Designing a nanobody against a DUF4325 protein

The target is a DUF4325 domain-containing protein from Flavobacteriaceae, and the sequence here may be a single domain of it.

Target: MIQIELNKKYGPVISDEESKLIYDELINLIDNNKTVKLNFKDIITMSTKSAKRIFGEIYFKMKPEDFYNRIIIENASSILQEIIYDSIINYSEGENK

The site spans helical stretches running from Phe55 to Ser92, a short loop, and a strand from Ile71 to Glu74. The binder is a nanobody with three binding loops, CDR1 to CDR3. Both chains are numbered sequentially, without antibody conventions.

Starting design: QVQLVETGGGLVQAGGSLRLSCAASGRFFPLYTMAWFRQAPGTEREFVALIDFGGRTLYADSVKGRFVISRDNDKNMAYLQMNSLKSEDTAIYYCGALDILTTRLPGLREEVKYWGQGTQVTVSS

Structure prediction before any mutation:
């Protein structure tokens, strides 16, 4: 299992550029059959665009059993949880157009 | 905070069908993964099916192809359509709610945040 301490790598606000790096790292780990723990401790916020990039494609590309076994999200604030939820839901609805 | 109430249980003959409903109170129902568990006498509560916030589903092997989980976020409802019922499906059925970020397959039962009180399903031969 690979642990990513997001605050230590990227600081308390995840930028759009950093969301690309996070996504690329996740895809690489997933392709190498790793389990990934994302620790959102002390992450204040990120944009919905960033959350869509990180989670949207992975949520829809991975089989549900793989997603829930291999992607572990910890310590996200309630505000950040809503951003992630909205970004996944809006990603699904918007990507059909 | 969140209350879950199951309905739709009852007595049914083998080969029959039932539809269970789970009514949820609470503002943030769309954020929850909804799941059904069941417990037969003398056994532990076991996973039956789940449906996540995005509508993706997972089933226990013993019910795959016979049961269908669904949800209606506008009505704060989750449903379990049970077809081709067998005597081994006899159990108390519980709905449960999990946070979107704590839904994980290892230890799923222990991660359930809110449980309903259950509804009895009895399948007679």
């Amino acid at each position: 299992m690979i642990q990513i301490e997001l605050n230590k790598k990227y600081g308390p606000v995840i930028s759009d550029e950093e969301s690309k790096l996070i996504y690329d790292e996740l895809i690489n780990l997933i392709d190498n059959n790793k389990t990934v723990k994302l620790n959102f401790k002390d992450i204040i916020t990120m944009s919905t665009k960033s959350a869509k990039r990180i989670f949207g494609e992975i949520y829809f590309k991975m089989k549900p059993e793989d997603f829930y076994n291999r992607i572990i999200i910890e310590n996200a604030s309630s505000i950040l949880q809503e951003i992630i939820y909205d970004s996944i839901i809006n990603y699904s609805e918007g990507e059909n157009k | 905070q969140v209350q879950l109430v199951e309905t739709g249980g009852g007595l049914v003959q083998a080969g029959g069908s039932l539809r269970l409903s789970c009514a949820a109170s609470g503002r943030f129902f769309p954020l929850y993964t909804m799941a059904w568990f069941r417990q037969a006498p003398g056994t532990e509560r076991e996973f039956v099916a789940l449906i996540d916030f995005g509508g993706r589903t997972l089933y226990a092997d013993s019910v795959k192809g016979r049961f269908v989980i669904s949800r209606d976020n506008d009505k704060n409802m989750a449903y379990l359509q049970m077809n081709s019922l067998k005597s081994e499906d006899t159990a108390i059925y519980y709905c449960g709610a999990l946070d979107i970020l704590t839904t994980r397959l290892p230890g799923l039962r222990e991660e359930v945040k809110y449980w309903g009180q259950g509804t009895q399903v009895t399948v007679s031969s």

Every structure and binding effect described here is computed, not measured. Changed residues always belong to the binder.

Round 1. The starting design has no dependable placement on the target, so its residues have no contacts to assign. What does Arg56Lys + Leu58Phe + Leu101Pro do across CDR2 and CDR3?

Prediction: The calculation disfavors it. Placement stays uncertain, so contacts offer no explanation.

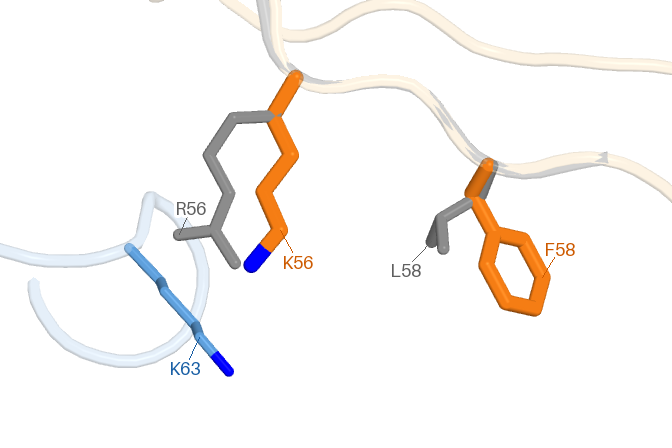
Arg56Lys + Leu58Phe near target Lys63, with old side chains gray, new ones orange and target residues blue. Each close-up shows one of several predicted models, with close polar atoms joined by dashes; the text goes by what most predictions agree on, which may be fewer bonds.

Round 2. What about Leu58Tyr alone, putting an aromatic ring at this still unplaced CDR2 position?

Prediction: It is disfavored. Extra bulk may be unwelcome, but there is no reliable structure to show why.

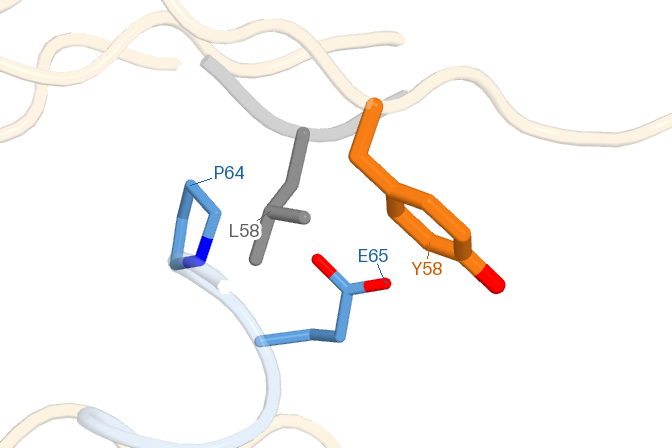
Leu58Tyr near target Pro64 and Glu65.

Round 3. How does Gly54Met + Leu101Asn + Leu105Gln fare, enlarging a CDR2 glycine and making two CDR3 leucines polar, all without known partners?

Prediction: The calculation is essentially indifferent. Docking remains unresolved, and the starting design stays.

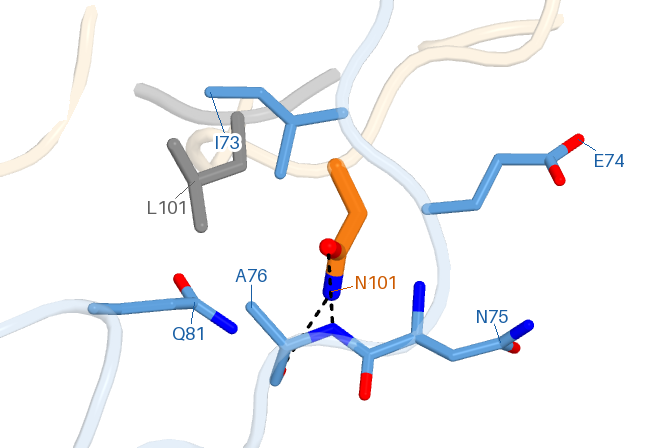
Leu101Asn near target Ile73, Glu74 and Gln81.

Round 4. Again with no contacts to go on, what follows from Leu58Ile + Arg104Asp + Pro106Ser, which reverses a charge and removes a proline in CDR3?

Prediction: The set is disfavored. With the binder still unplaced, the cause is unclear.

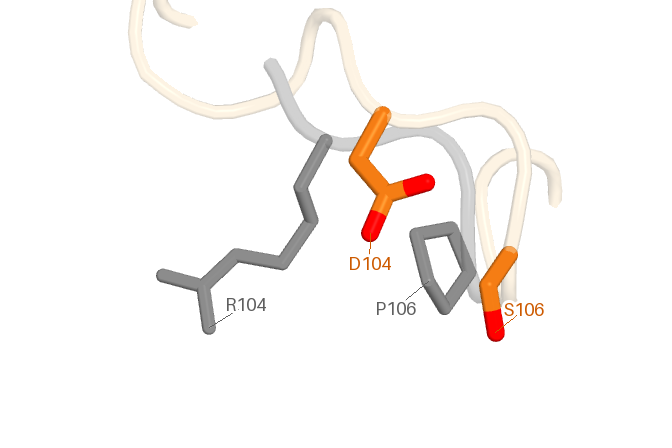
Arg104Asp + Pro106Ser, with no target residue close enough to draw.

Round 5. What happens with Leu58Val + Ile100Phe + Glu110Asp, shortening two unplaced side chains and adding a ring to CDR3?

Prediction: The calculation favors it, and it becomes the best design so far. A well-defined complex appears. Val58 rests against target Pro64 and Glu65, Phe100 lies among target Tyr59, Phe67, Tyr68 and Ile88, and Asp110 makes no lasting contact. Burying nonpolar surface plausibly helps, though no single change can take the credit.

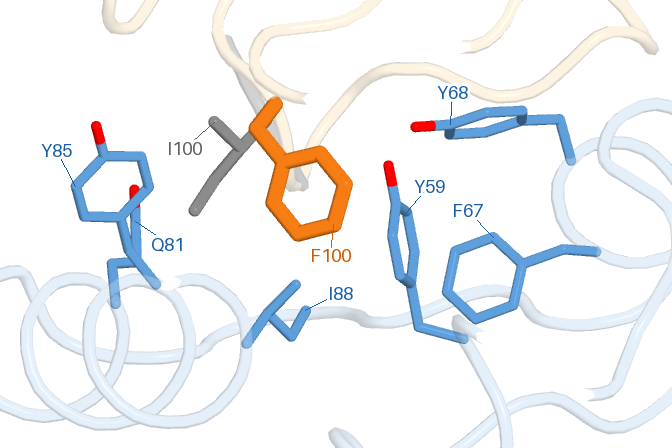
Ile100Phe among target Tyr59, Phe67, Tyr68 and Ile88.

Round 6. Binder Arg56 lies against target Tyr59 and Pro64 and hydrogen-bonds to the backbone of Tyr59 and Met62. What does Arg56Gln do?

Prediction: It is neither favored nor disfavored, and arginine stays. Gln56 keeps the packing without the hydrogen bonds, while binder Leu101 picks up target Ile73. Those bonds appear dispensable here.

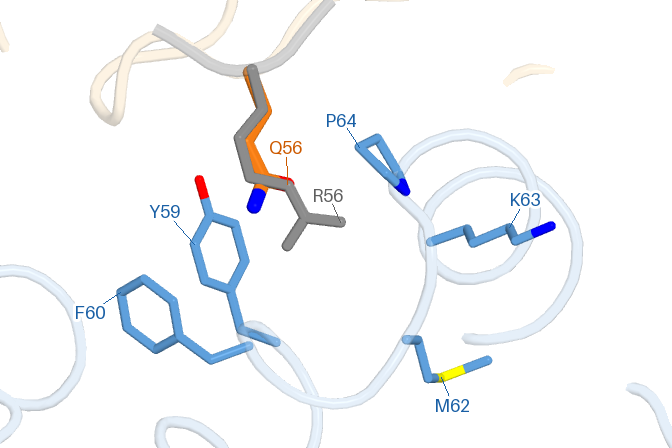
Arg56Gln near target Tyr59, Met62 and Pro64.

Round 7. Glu111 in CDR3 has no consistent partner on the target. How does Glu111Asn fare?

Prediction: It is favored and carried forward. Asn111 has no consistent partner either. Binder Leu101 gains target Ile73, but that also happened in round 6 without benefit, so contacts do not explain the result. Shedding negative charge near a target rich in acidic residues may help.

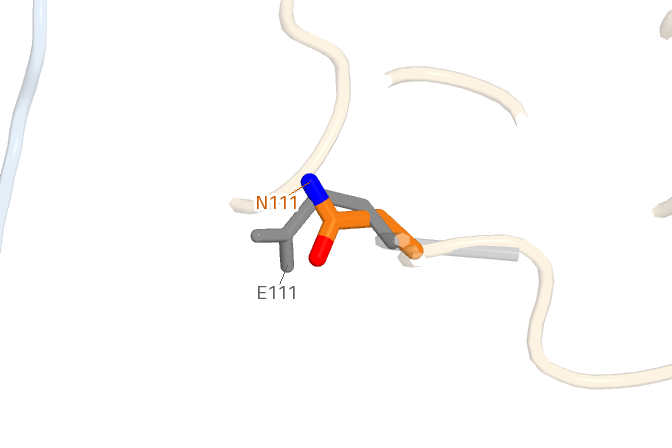
Glu111Asn, with no target residue close enough to draw.

Round 8. In CDR3, Asp99 has no regular partner, Leu101 touches target Ile73 and Gln81, and Pro106 touches target Asn69. What comes of Asp99Val + Leu101Phe + Pro106Gly?

Prediction: The calculation strongly disfavors it. The complex is no longer well defined. Crowding at 101 or an altered loop shape could be responsible.

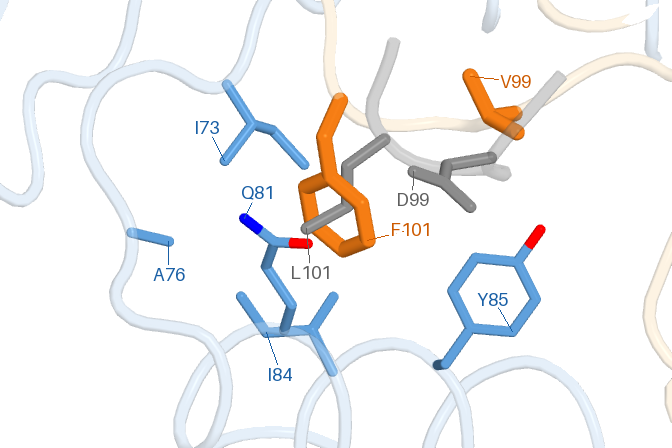
Leu101Phe + Asp99Val near target Ile73, Gln81 and Tyr85.

Round 9. Binder Asp52 touches and hydrogen-bonds to target Tyr59 and Tyr68, Phe100 meets Phe67, Tyr68 and Ile88, and Leu101 meets Ile73 and Gln81. What about Asp52Phe + Phe100Tyr + Leu101Val?

Prediction: This is heavily disfavored, and reliable docking is lost. Phenylalanine cannot make the aspartate's hydrogen bonds, one possible cause among the three changes.

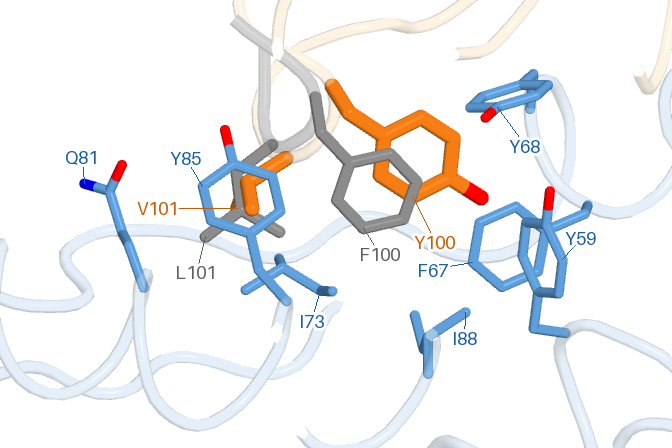
Phe100Tyr + Leu101Val near target Phe67, Tyr68, Ile73 and Gln81.

Round 10. Phe53 in CDR2 leans on target Ile88 and Ile89. What does Phe53Tyr do by adding a hydroxyl?

Prediction: It is strongly disfavored. Tyr53 keeps Ile89 but trades Ile88 for target Tyr85. The hydroxyl probably suits this oily patch poorly and displaces the ring.

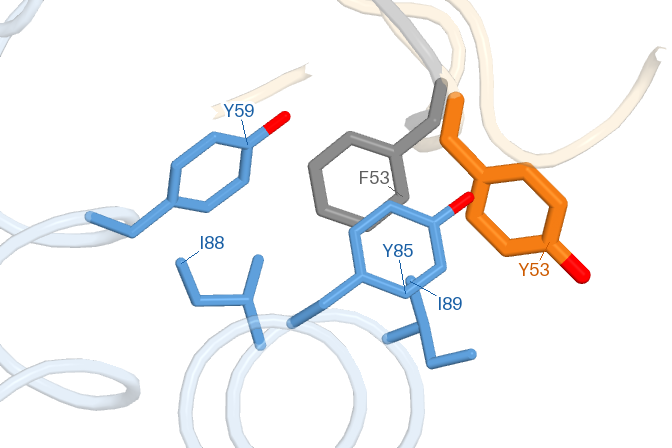
Phe53Tyr near target Tyr85, Ile88 and Ile89.

Round 11. Binder Leu50 and Asp99 have no firm contacts, while Arg104 lies on target Ile72 and forms a salt bridge with Glu74. How does Leu50Asp + Asp99Glu + Arg104Ser fare?

Prediction: The calculation disfavors it by a wide margin, and placement becomes uncertain. Serine cannot form the salt bridge, and the added negative charge may also hurt.

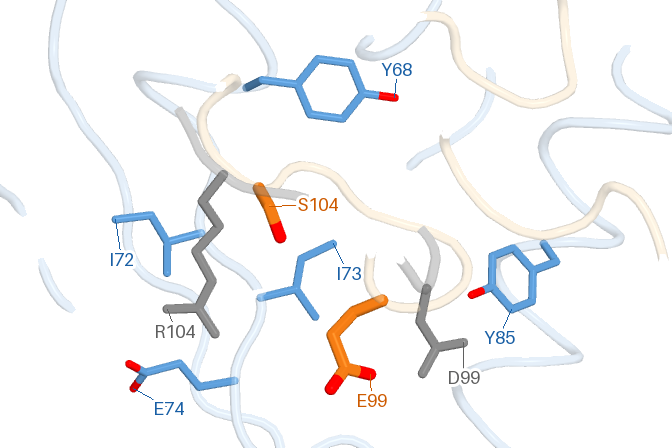
Arg104Ser + Asp99Glu near target Tyr68, Ile72 and Glu74.

Round 12. Leu101 reaches target Ile73 and Gln81, Arg104 reaches Ile72 and Glu74, and Pro106 reaches Asn69. What follows from Leu101Ala + Arg104Tyr + Pro106Ser?

Prediction: It is disfavored. Ala101 keeps both neighbors, Tyr104 keeps Ile72 without the salt bridge, and Ser106 only grazes Asn69. Less buried surface and the missing charge pair are likely costs.

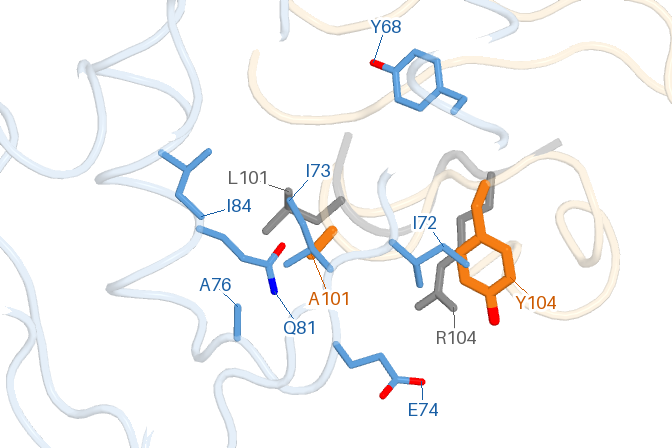
Leu101Ala + Arg104Tyr near target Ile72, Ile73, Glu74 and Gln81.

Round 13. Leu50 has no fixed partner, Phe53 covers target Ile88 and Ile89, and Arg104 engages Ile72 and Glu74. What happens with Leu50Ile + Phe53Ile + Arg104Ile?

Prediction: It is sharply disfavored, leaving no trustworthy complex. Nonpolar character alone seems not to replace a flat ring and a charge, though the effects cannot be separated.

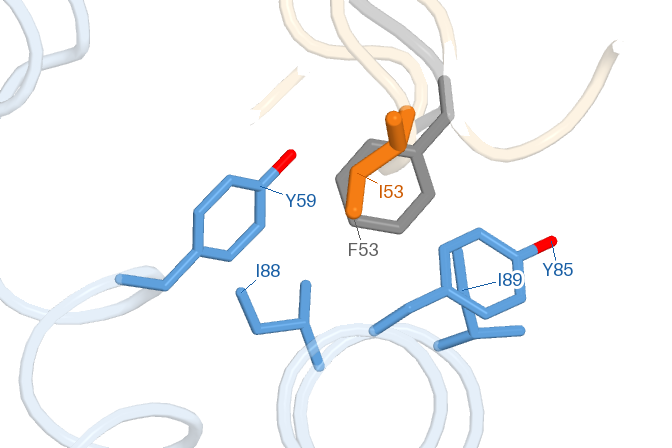
Phe53Ile near target Tyr85, Ile88 and Ile89.

Round 14. Arg56 contacts target Tyr59, Met62 and Pro64, Val58 contacts Pro64 and Glu65, and Phe100 contacts Phe67, Tyr68 and Ile88. What does Arg56Lys + Val58Glu + Phe100Pro do?

Prediction: The calculation strongly disfavors it, and the binder loses its defined position. Glu58 might repel target Glu65, and proline might distort CDR3.

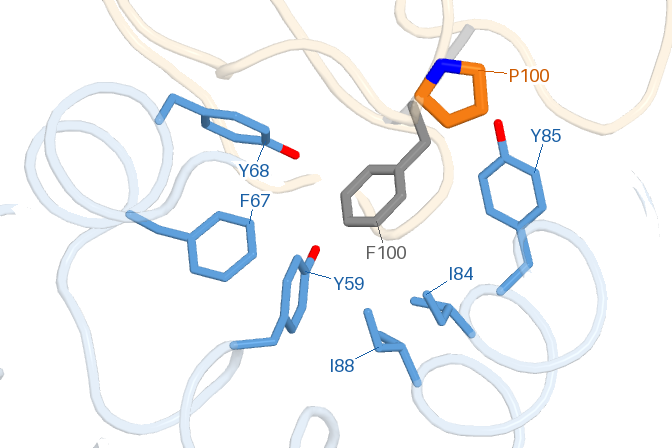
Phe100Pro near target Phe67, Tyr68 and Ile88.

Round 15. Val58 sits by target Pro64 and Glu65, Phe100 by Phe67, Tyr68 and Ile88, and Leu101 by Ile73 and Gln81. What about Val58Asn + Phe100Leu + Leu101Ala?

Prediction: This is heavily disfavored. The binder shifts, with Asn58 touching target Lys63 and Glu65 and bonding to the latter's backbone. Leu100 meets Tyr59, Tyr68 and Tyr85, while Ala101 keeps only Gln81. Binder Asp52 loses target Tyr68, although binder Leu98 and Leu108 reach it. The new contacts apparently fail to repay the lost packing.

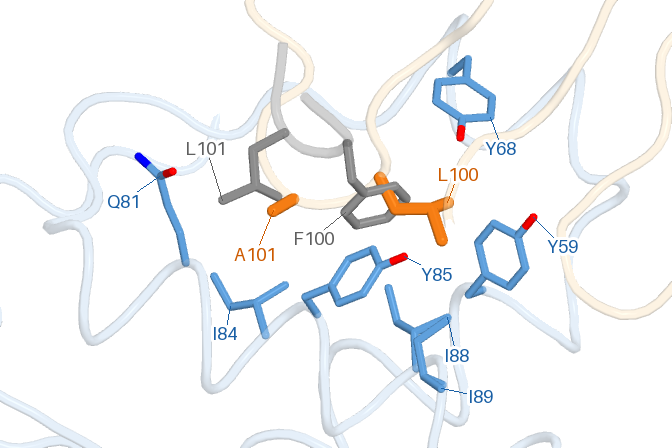
Phe100Leu + Leu101Ala near target Tyr59, Tyr68, Gln81 and Tyr85.

Round 16. Leu101 nestles against target Ile73 and Gln81. How does Leu101Lys fare alone?

Prediction: It is strongly disfavored, and docking becomes unreliable. A charge is probably costly to bury in this largely nonpolar spot.

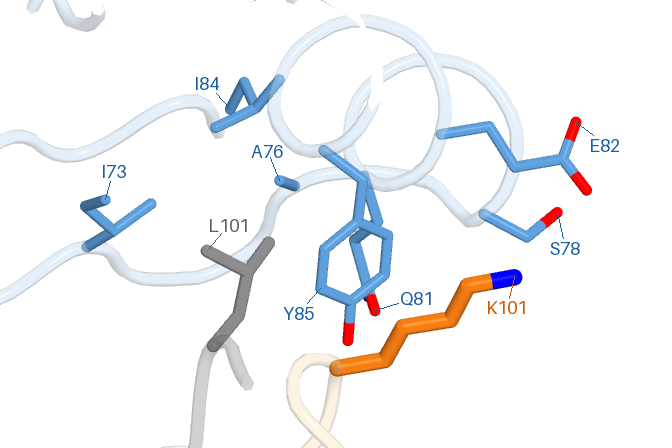
Leu101Lys near target Ile73, Gln81, Ile84 and Tyr85.

Round 17. Phe100 touches target Phe67, Tyr68 and Ile88, and Pro106 touches Asn69. Leu105 touches Glu65, Tyr68 and Asn69, sharing a backbone hydrogen bond with Tyr68. What comes of Phe100Ile + Leu105Thr + Pro106Gly?

Prediction: The calculation strongly favors it, making it the best design so far. The binder shifts. Ile100 meets target Phe55, Tyr59 and Phe67, Thr105 moves to Ile72, and Gly106 only brushes Asn69. CDR1 joins in, with Arg27 forming a salt bridge to target Asp86, Phe28 against Tyr85 and Leu31 against Ile88. Binder Asp52 gives up Tyr68, and Phe53 gives up Ile89. The reshaped CDR3 may permit a broader fit. Since Ile100 was in the starting design and Gly106 appeared in round 8, context seems decisive.

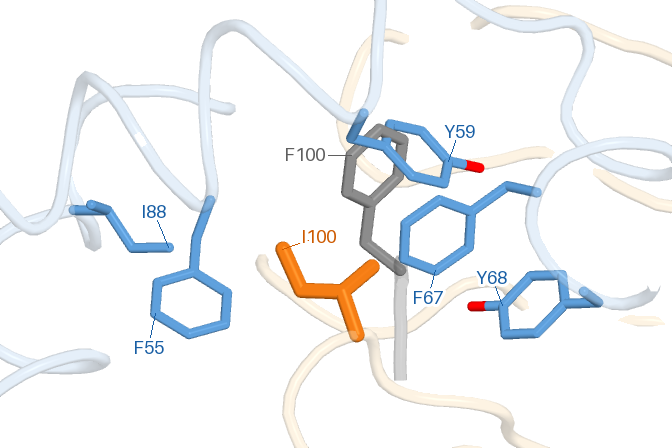
Phe100Ile near target Phe55, Tyr59 and Phe67.

The round 17 design is the best overall, with a confidently modelled interface and far better predicted binding than the start. It carries Leu58Val + Leu105Thr + Pro106Gly + Glu110Asp + Glu111Asn, with position 100 back to isoleucine.

Final design: QVQLVETGGGLVQAGGSLRLSCAASGRFFPLYTMAWFRQAPGTEREFVALIDFGGRTVYADSVKGRFVISRDNDKNMAYLQMNSLKSEDTAIYYCGALDILTTRTGGLRDNVKYWGQGTQVTVSS

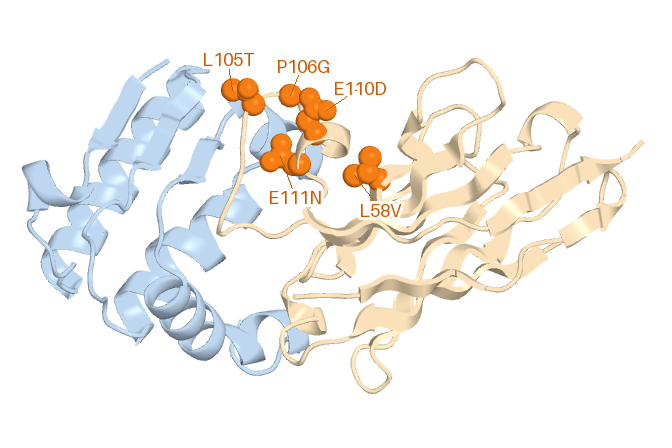
The final complex, target pale blue and binder pale orange, with side chains that differ from the start as orange spheres.

What does this target want? The predictions favor nonpolar side chains against its aromatic helical face: binder Ile100 on Phe55, Tyr59 and Phe67, and Leu101 on Phe55, Gln81, Ile84 and Tyr85. Binder Phe53 covers target Tyr59 and Phe60, compact Val58 sits by Pro64, and Phe28, Pro30 and Leu31 cover the helix bearing Tyr85, Ile88 and Ile89.

Polar partners surround this core in the model. Binder Thr33 and Asp52 hydrogen-bond to target Tyr59, Asp99 to Tyr68 and Tyr85, Thr103 to the strand backbone at Ile71 and Ile73, and neutral Asn111 to the Tyr68 backbone. Binder Arg27 pairs with target Glu82 and Asp86. Several of these positions were never varied, so their roles are inferred from structure alone.

The predictions favor threonine and glycine at 105 and 106 in combination with Ile100. From single changes, they argue against lysine at 101, tyrosine at 53 and, in the starting design, tyrosine at 58. Proline at 100 and acids at 50 or 58 are also suspect, though each was tried only alongside other changes.